# Mutating a minibinder against a Synergistales DUF3240 protein

The starting design is an 86-residue minibinder that rests its first and fourth helices against a DUF3240 domain-containing protein from Synergistales.

Starting design: SEKDRKDKATLFREAWDYLKKGGSLKELISKLKSDDTEALEKLEKLSKKKELTGKEISQAADIITDIANDEDFERLADFFGFELKN

Target: MKFVWIFCNQSIAPEIIELLESIEVDGYTVWRHVLGHHRGCRTHWADAVWPGENWAILVVENAGKAWYLTEELKKMKQRRAIHHAGLRVFVQDGELMV

A model of the two together, with the target as the first chain:
């Protein structure tokens, strides 16, 4: 299976949740109030605009739907002109054991 | 590769949408020349059901996307009316 990790600013999280629901993912897990830093990116973090609340969202799907989700997230990032550090998506392989 | 992921994403979406709209799973199976007999048996069992659940529709679309070889992709792309991405 594919573990799709989505790291985003809280401001775009509702649109991401809407996408997950529209493609009928089996489920997702949300961690709110996460902090992150990207080297070479200045998004007001050093200017005392902290915390910009970030979310981490995990979706576990088979390869077909996982690749569909990642393509839709790429389209969203371009359509919304999201900064490169404002939406990050990682995929790793894994097994469902229970 | 990037091209393979884009092609798999497109095929999954087209198969998934087709089946959700009541399209024939048997028609899609007829496009597959895969030698994965276990996967084809799973698809055949699903095709005999009167109605598929949302999970079964997703499972069928995933299996099709997983086992389709390059020639199967071309037949399915022609059937759905989409071009393979460069």
């Amino acid at each position: 299976m594919k573990f799709v990790w989505i790291f985003c600013n809280q401001s775009i999280a509702p649109e991401i949740i809407e996408l997950l629901e529209s493609i009928e993912v089996d489920g997702y897990t949300v961690w709110r109030h996460v902090l992150g830093h990207h080297r070479g990116c200045r998004t007001h973090w050093a200017d005392a605009v902290w915390p910009g609340e970030n979310w981490a969202i995990l979706v576990v799907e088979n390869a077909g739907k996982a690749w569909y989700l990642t393509e839709e997230l790429k389209k969203m990032k371009q359509r919304r002109a999201i900064h490169h550090a404002g939406l990050r998506v990682f995929v790793q392989d894994g097994e469902l054991m229970v | 590769s990037e091209k393979d992921r884009k092609d798999k994403a497109t095929l999954f979406r087209e198969a998934w949408d087709y089946l959700k709209k009541g399209g024939s799973l048997k028609e899609l199976i007829s496009k597959l020349k895969s030698d994965d007999t276990e996967a084809l048996e799973k698809l055949e069992k699903l095709s005999k059901k009167k109605e598929l659940t949302g999970k079964e529709i997703s499972q069928a679309a995933d299996i099709i996307t997983d086992i389709a070889n390059d020639e199967d992709f071309e037949r399915l792309a022609d059937f759905f009316g989409f071009e393979l991405k460069n």

Every structure and every verdict on binding here comes from computational prediction, not measurement. Residues belong to the binder unless marked as the target's.

On helix 1, R5, K8 and A9 gather around target W67, while F12, R13 and W16 meet target Y68. K6 touches target E71, and E2 and K20 form salt bridges with target K74 and E24, respectively. On helix 4, K55 pairs with target D26, S58 hydrogen-bonds to target K65, and D62 bonds to the backbone of target G64 and K65.

Each candidate is made from the best design so far, the incumbent, and judged against it. Its mutations carry forward only if it wins.

## F12L+R13Y

Q: What happens when F12L+R13Y moves an aromatic ring one position along helix 1?

A: The pair is predicted to be strongly deleterious. F12 lies against target G64, K65 and Y68, and R13 against that same tyrosine, but the candidate cannot be placed reliably. Leucine may cover this patch less well than a flat ring, though either mutation could be responsible.

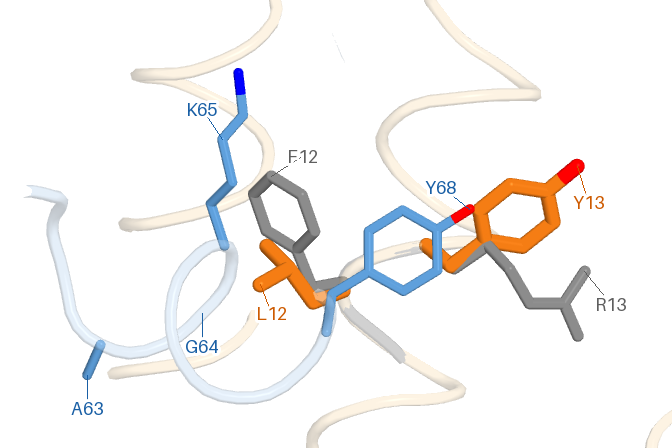
F12L+R13Y laid onto the incumbent's pose near target A63, G64, K65 and Y68, with old side chains gray, new ones orange and target residues blue. Each close-up shows one of several predicted models, with close polar atoms joined by dashes; the text follows the consensus of the predictions, so the two can differ.

## R13E+D62T

Q: How does R13E+D62T fare, reversing one charge and removing another?

A: It is predicted to be deleterious. E13 still touches target Y68. T62 hydrogen-bonds to target K65 but lacks aspartate's bonds to the target backbone, a plausible cost. Elsewhere, new contacts such as A9 with target Y68 appear, while K20 loses its salt bridge.

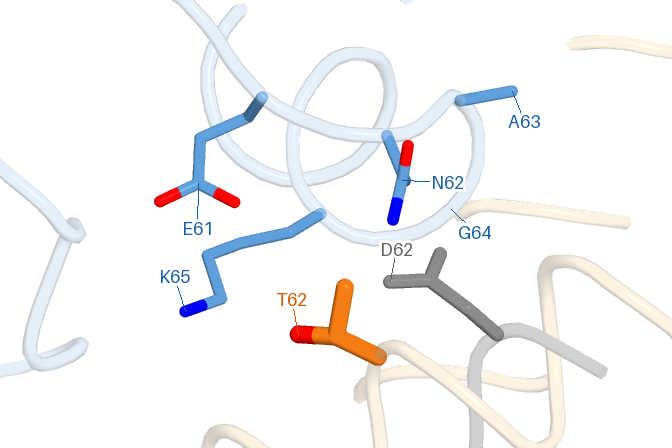
D62T beside target residues E61 through K65.

## R5W+K8F+A9N

Q: What comes of adding two aromatics and an amide to helix 1 with R5W+K8F+A9N?

A: A strongly deleterious effect is predicted. All three original residues lean on target W67, with A9 also reaching target E71, and the candidate finds no convincing binding position. The new rings or the larger residue at position 9 may crowd the target helix.

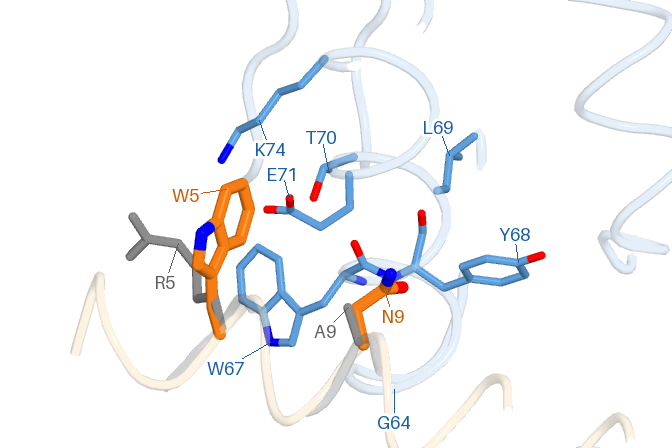
A9N and R5W overlaid on the incumbent's pose, with target G64, W67 through E71, and K74.

## R13L+K55N

Q: R13L+K55N removes a positive charge from each contacting helix. What follows?

A: This is predicted to be strongly deleterious. R13 rests on target Y68 and K55 pairs with target D26, and without them no dependable complex emerges. Short, neutral asparagine cannot make that salt bridge, which may account for part of the loss.

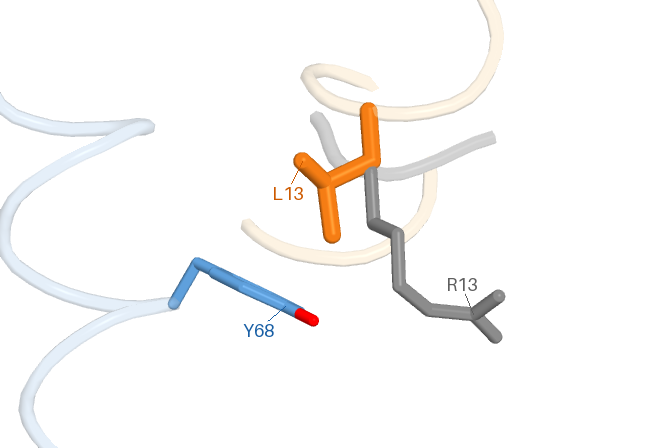
R13L next to target Y68.

## K8I+Q59D

Q: And K8I+Q59D, with a branched hydrophobic residue on helix 1 and an acid on helix 4?

A: The pair is predicted to be strongly beneficial and gives a new incumbent. I8 keeps lysine's contact with target W67 and adds target A63. Where Q59 has no lasting partner, D59 forms a salt bridge with target K65, despite the nearby negative charge of target D26.

Better nonpolar packing and the new charge pair could both contribute, and their effects cannot be separated. The gain comes even though K20 loses its bridge to target E24 and K55 now sits near the like charge of target K65.

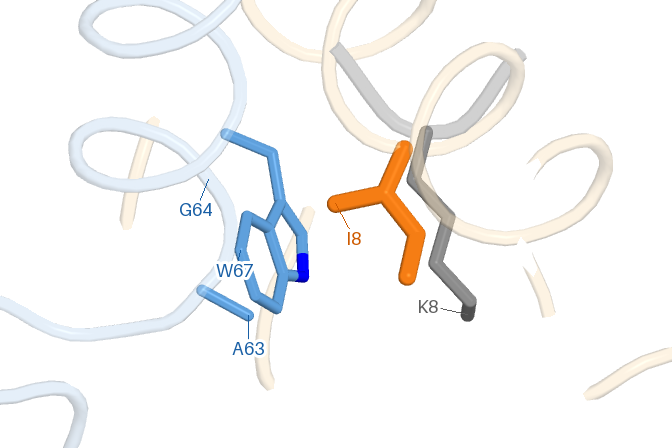
K8I with target A63, G64 and W67.

## W16R+D62S

Q: What if W16R+D62S trades a ring for a charge and an acid for a hydroxyl?

A: The trade is predicted to be deleterious. W16 spreads across target S22, I23 and Y68, whereas R16 only hydrogen-bonds to the backbone of target S22. S62 touches target K65 without aspartate's backbone bonds, and S58 loses its bond to that lysine. Both helices appear to give up some grip.

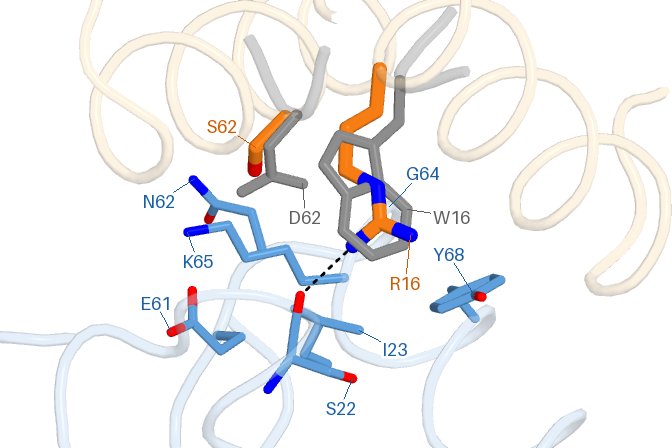
D62S and W16R among target S22, I23, E61, N62, G64, K65 and Y68.

## R13K+S58A+D59G

Q: R13K+S58A+D59G swaps one base for another and trims two side chains. Is that a gain or a loss?

A: It is predicted to be deleterious. K13 preserves the contact with target Y68. A58 touches target E24 but cannot make serine's hydrogen bonds to target K65 and the target I23 backbone, and G59 gives up the salt bridge. These polar losses are a likely cause, and glycine may also loosen the helix.

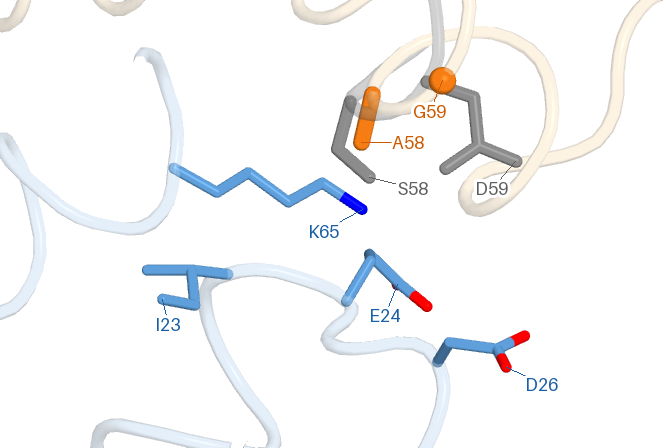
S58A and D59G facing target I23, E24, D26 and K65.

## A9L+K55I

Q: How does the interface respond to the extra hydrocarbon of A9L+K55I?

A: The change is predicted to be strongly deleterious, leaving the binder's placement uncertain. A9 sits against target W67, where leucine may not fit. Isoleucine, for its part, cannot replace the salt bridge from K55 to target D26.

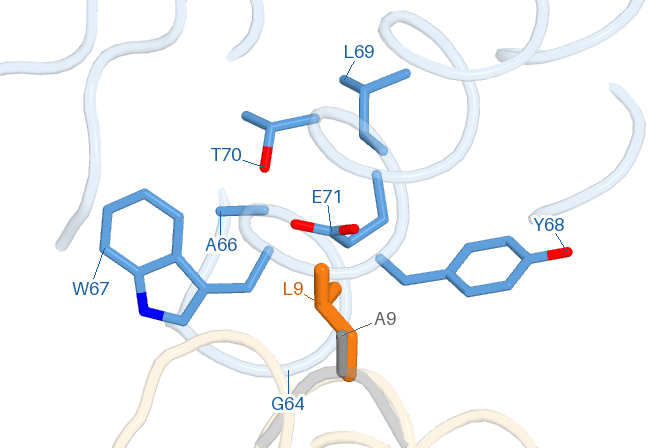
A9L superimposed on the incumbent's pose, with target G64 and A66 through E71.

## E2D+F12A+K55Q

Q: What does E2D+F12A+K55Q do by shortening three side chains?

A: Together they are predicted to be strongly deleterious, and no reliable complex forms. E2 only grazes target K74 in the incumbent. Suspicion therefore falls more on removing the F12 ring from target G64, K65 and Y68, and the K55 charge from beside target D26.

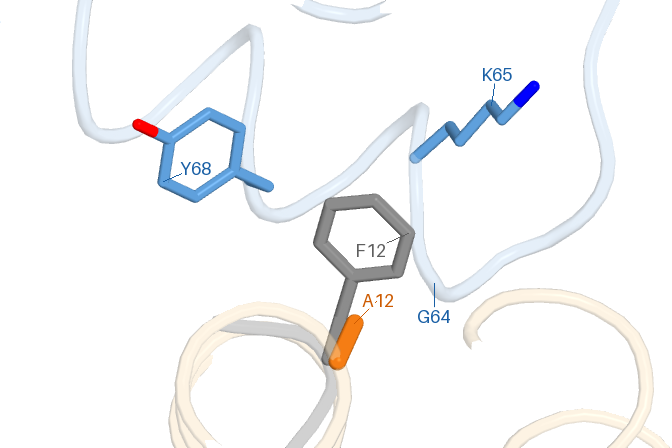
F12A laid onto the incumbent's pose against target G64, K65 and Y68.

## A9Y+D59E+D62E

Q: Suppose A9Y+D59E+D62E enlarges three side chains while keeping their charges. What then?

A: The candidate is predicted to be strongly deleterious, with no settled position on the target. Tyrosine may overfill alanine's space beside target W67. The longer acids could also misalign the salt bridge to target K65 and the bonds to the target backbone.

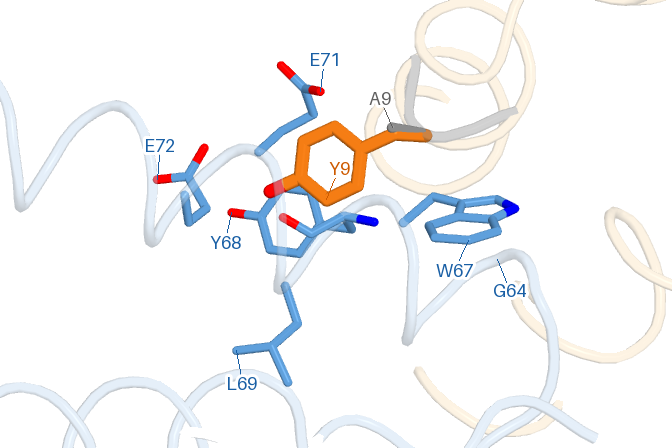
A9Y overlaid on the incumbent's pose near target G64, W67, Y68, L69, E71 and E72.

## R5M+I8T+D59N

Q: Where does R5M+I8T+D59N lead, removing two charges and making position 8 more polar?

A: Its effect is predicted to be strongly deleterious. M5 still meets target W67, and T8 still meets target A63 and W67. N59 reduces the salt bridge with target K65 to a hydrogen bond, while D62 exchanges its bond to the target G64 backbone for one to target N62. Weaker charge pairing and less nonpolar surface may matter, but the contacts hardly explain so large a drop.

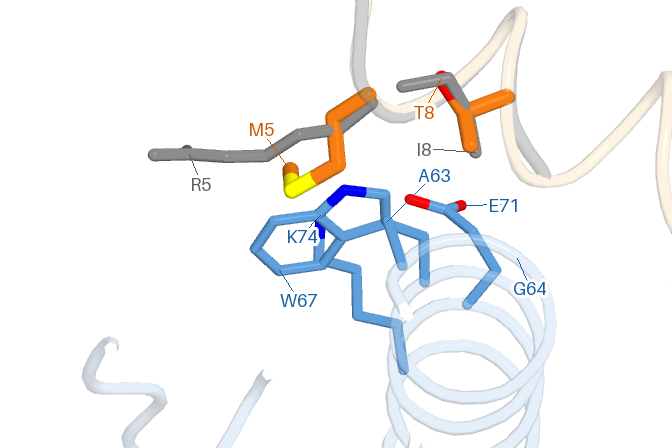
I8T and R5M with target A63, G64, W67, E71 and K74.

## K3A+D4E+G54A

Q: What about K3A+D4E+G54A, which alters the start of helix 1 and adds a methyl group to helix 4?

A: This set is predicted to be beneficial, and the candidate becomes the incumbent. Positions 3 and 4 make no persistent target contact before or after. G54 only brushes target E24, whereas A54 settles against it, as S58 now does too. Alanine may fill a small gap and steady the helix, although its share of the gain is not isolated.

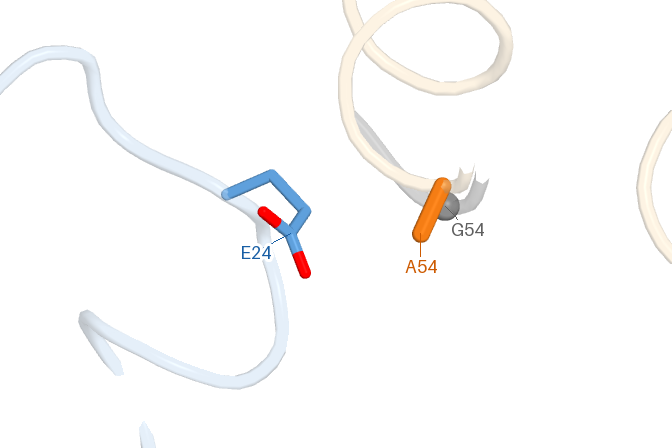
G54A beside target E24.

## R5E+D62P

Q: How do a charge reversal and a proline, R5E+D62P, play out?

A: They are predicted to be strongly deleterious, and the binder no longer docks convincingly. Glutamate replaces the arginine lying on target W67. Proline cannot reproduce the bonds from D62 to the backbone of target G64 and K65, and it may distort helix 4.

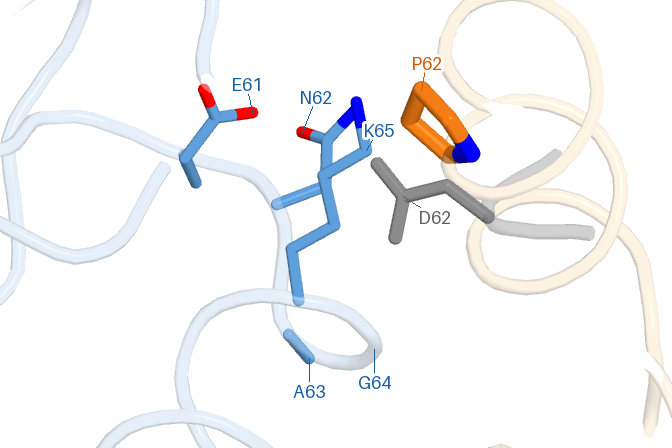
D62P placed on the incumbent's pose beside target E61 through K65.

## E2D+D62L

Q: E2D+D62L shortens one acid and makes another hydrophobic. What is the result?

A: A strongly deleterious effect is predicted, with no trustworthy arrangement of the two proteins. Since E2 has little contact with target K74, the likelier cause is leucine, whose side chain offers the target backbone no hydrogen-bond partner.

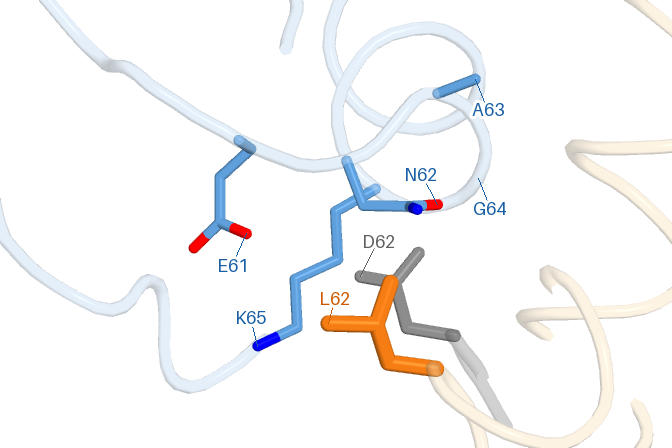
D62L with target E61 through K65.

## S58W+D59H

Q: What happens when S58W+D59H puts two rings side by side on helix 4?

A: The pair is predicted to be strongly deleterious, and no clear binding mode remains. S58 fits among target I23, E24 and K65, probably too snugly for tryptophan. Histidine also lacks the negative charge that D59 presents to target K65.

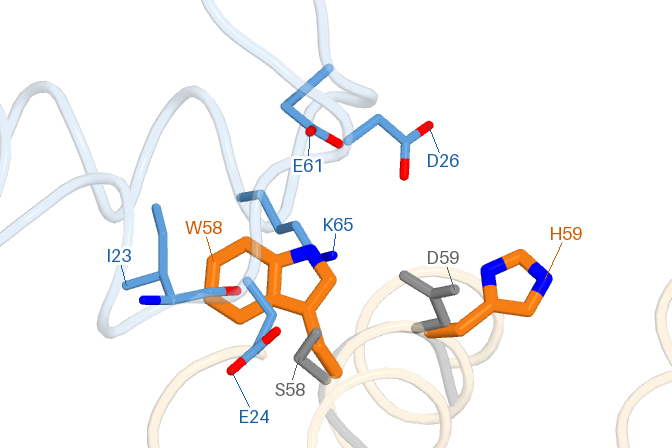
S58W+D59H superimposed on the incumbent's pose, with target I23, E24, D26, E61 and K65.

## I8M+K55E+D62N

Q: How does I8M+K55E+D62N do, combining a flexible hydrophobic residue, a reversed charge and an amide?

A: It is predicted to be deleterious. M8 retains the contacts with target A63 and W67. E55 loses the bridge to target D26 and only skims target E24. N62 bonds to target E61 and the target K65 backbone, but no longer to target G64. Either lost interaction could contribute.

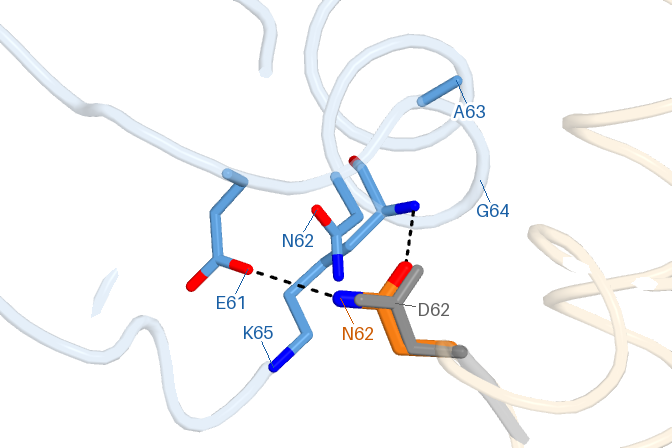
D62N near target E61 through K65.

## R5E+D62L

Q: What does R5E+D62L achieve by adding an acid to helix 1 and taking one from helix 4?

A: The combination is predicted to be strongly deleterious and yields no credible complex. Glutamate may cover target W67 less well than arginine, and leucine cannot accept the backbone hydrogen bonds that D62 does. Neither mutation is tested alone, so their shares are unknown.

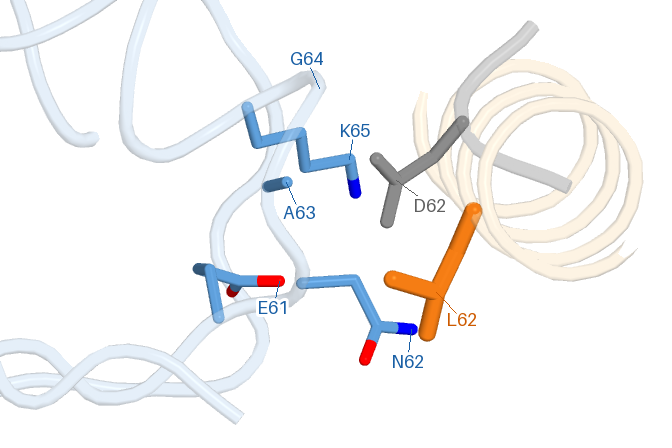
D62L laid onto the incumbent's pose next to target E61 through K65.

## K6S+D62N

Q: And if K6S+D62N replaces two charged residues with neutral, polar ones?

A: That is predicted to be deleterious. S6 scarcely reaches target E71, which K6 rests against. N62 keeps the backbone bonds to target G64 and K65 and removes a like-charge encounter with target E61. The contacts give no clear explanation, though shorter reach at position 6 or weaker bonds from a neutral amide are possible.

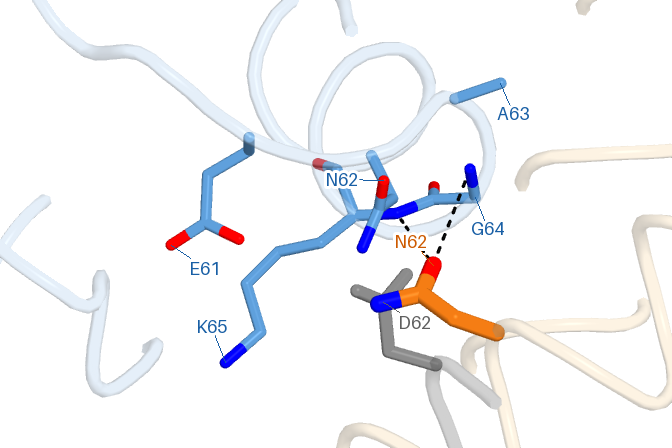
D62N alongside target E61 through K65.

## What this target wants from a binder

The best design carries K3A+D4E+K8I+G54A+Q59D, a set predicted to be strongly beneficial relative to the start.

Final design: SEAERKDIATLFREAWDYLKKGGSLKELISKLKSDDTEALEKLEKLSKKKELTAKEISDAADIITDIANDEDFERLADFFGFELKN

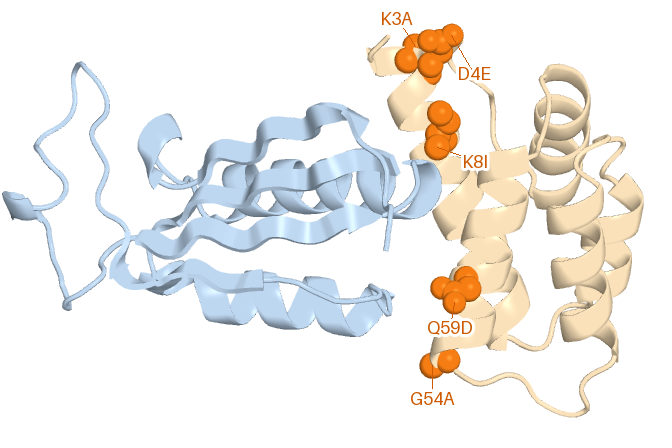
The final complex, with the target pale blue, the binder pale orange and side chains that differ from the start as orange spheres.

On helix 1, the predictions favor close packing around target W67 and Y68: a nonpolar I8, a small A9, and broad aromatic rings at F12 and W16, flanked by the long side chains of R5, K6 and R13.

On helix 4, they favor well-placed polar groups. Positive K55 pairs with target D26, negative D59 pairs with target K65, and the small hydroxyl of S58 bonds to target K65 and the target I23 backbone. D62 engages the backbone of target G64 and K65, near the start of a helix, where a short carboxylate is generally well suited. A54 and T65 add packing against target E24 and G64, respectively.

The predictions disfavor candidates that add bulk at 9 or 58, remove the rings at 12 or 16, lose the charge pairs at 55 or 59, or replace D62. Because every candidate combines mutations, each single-position preference remains an inference.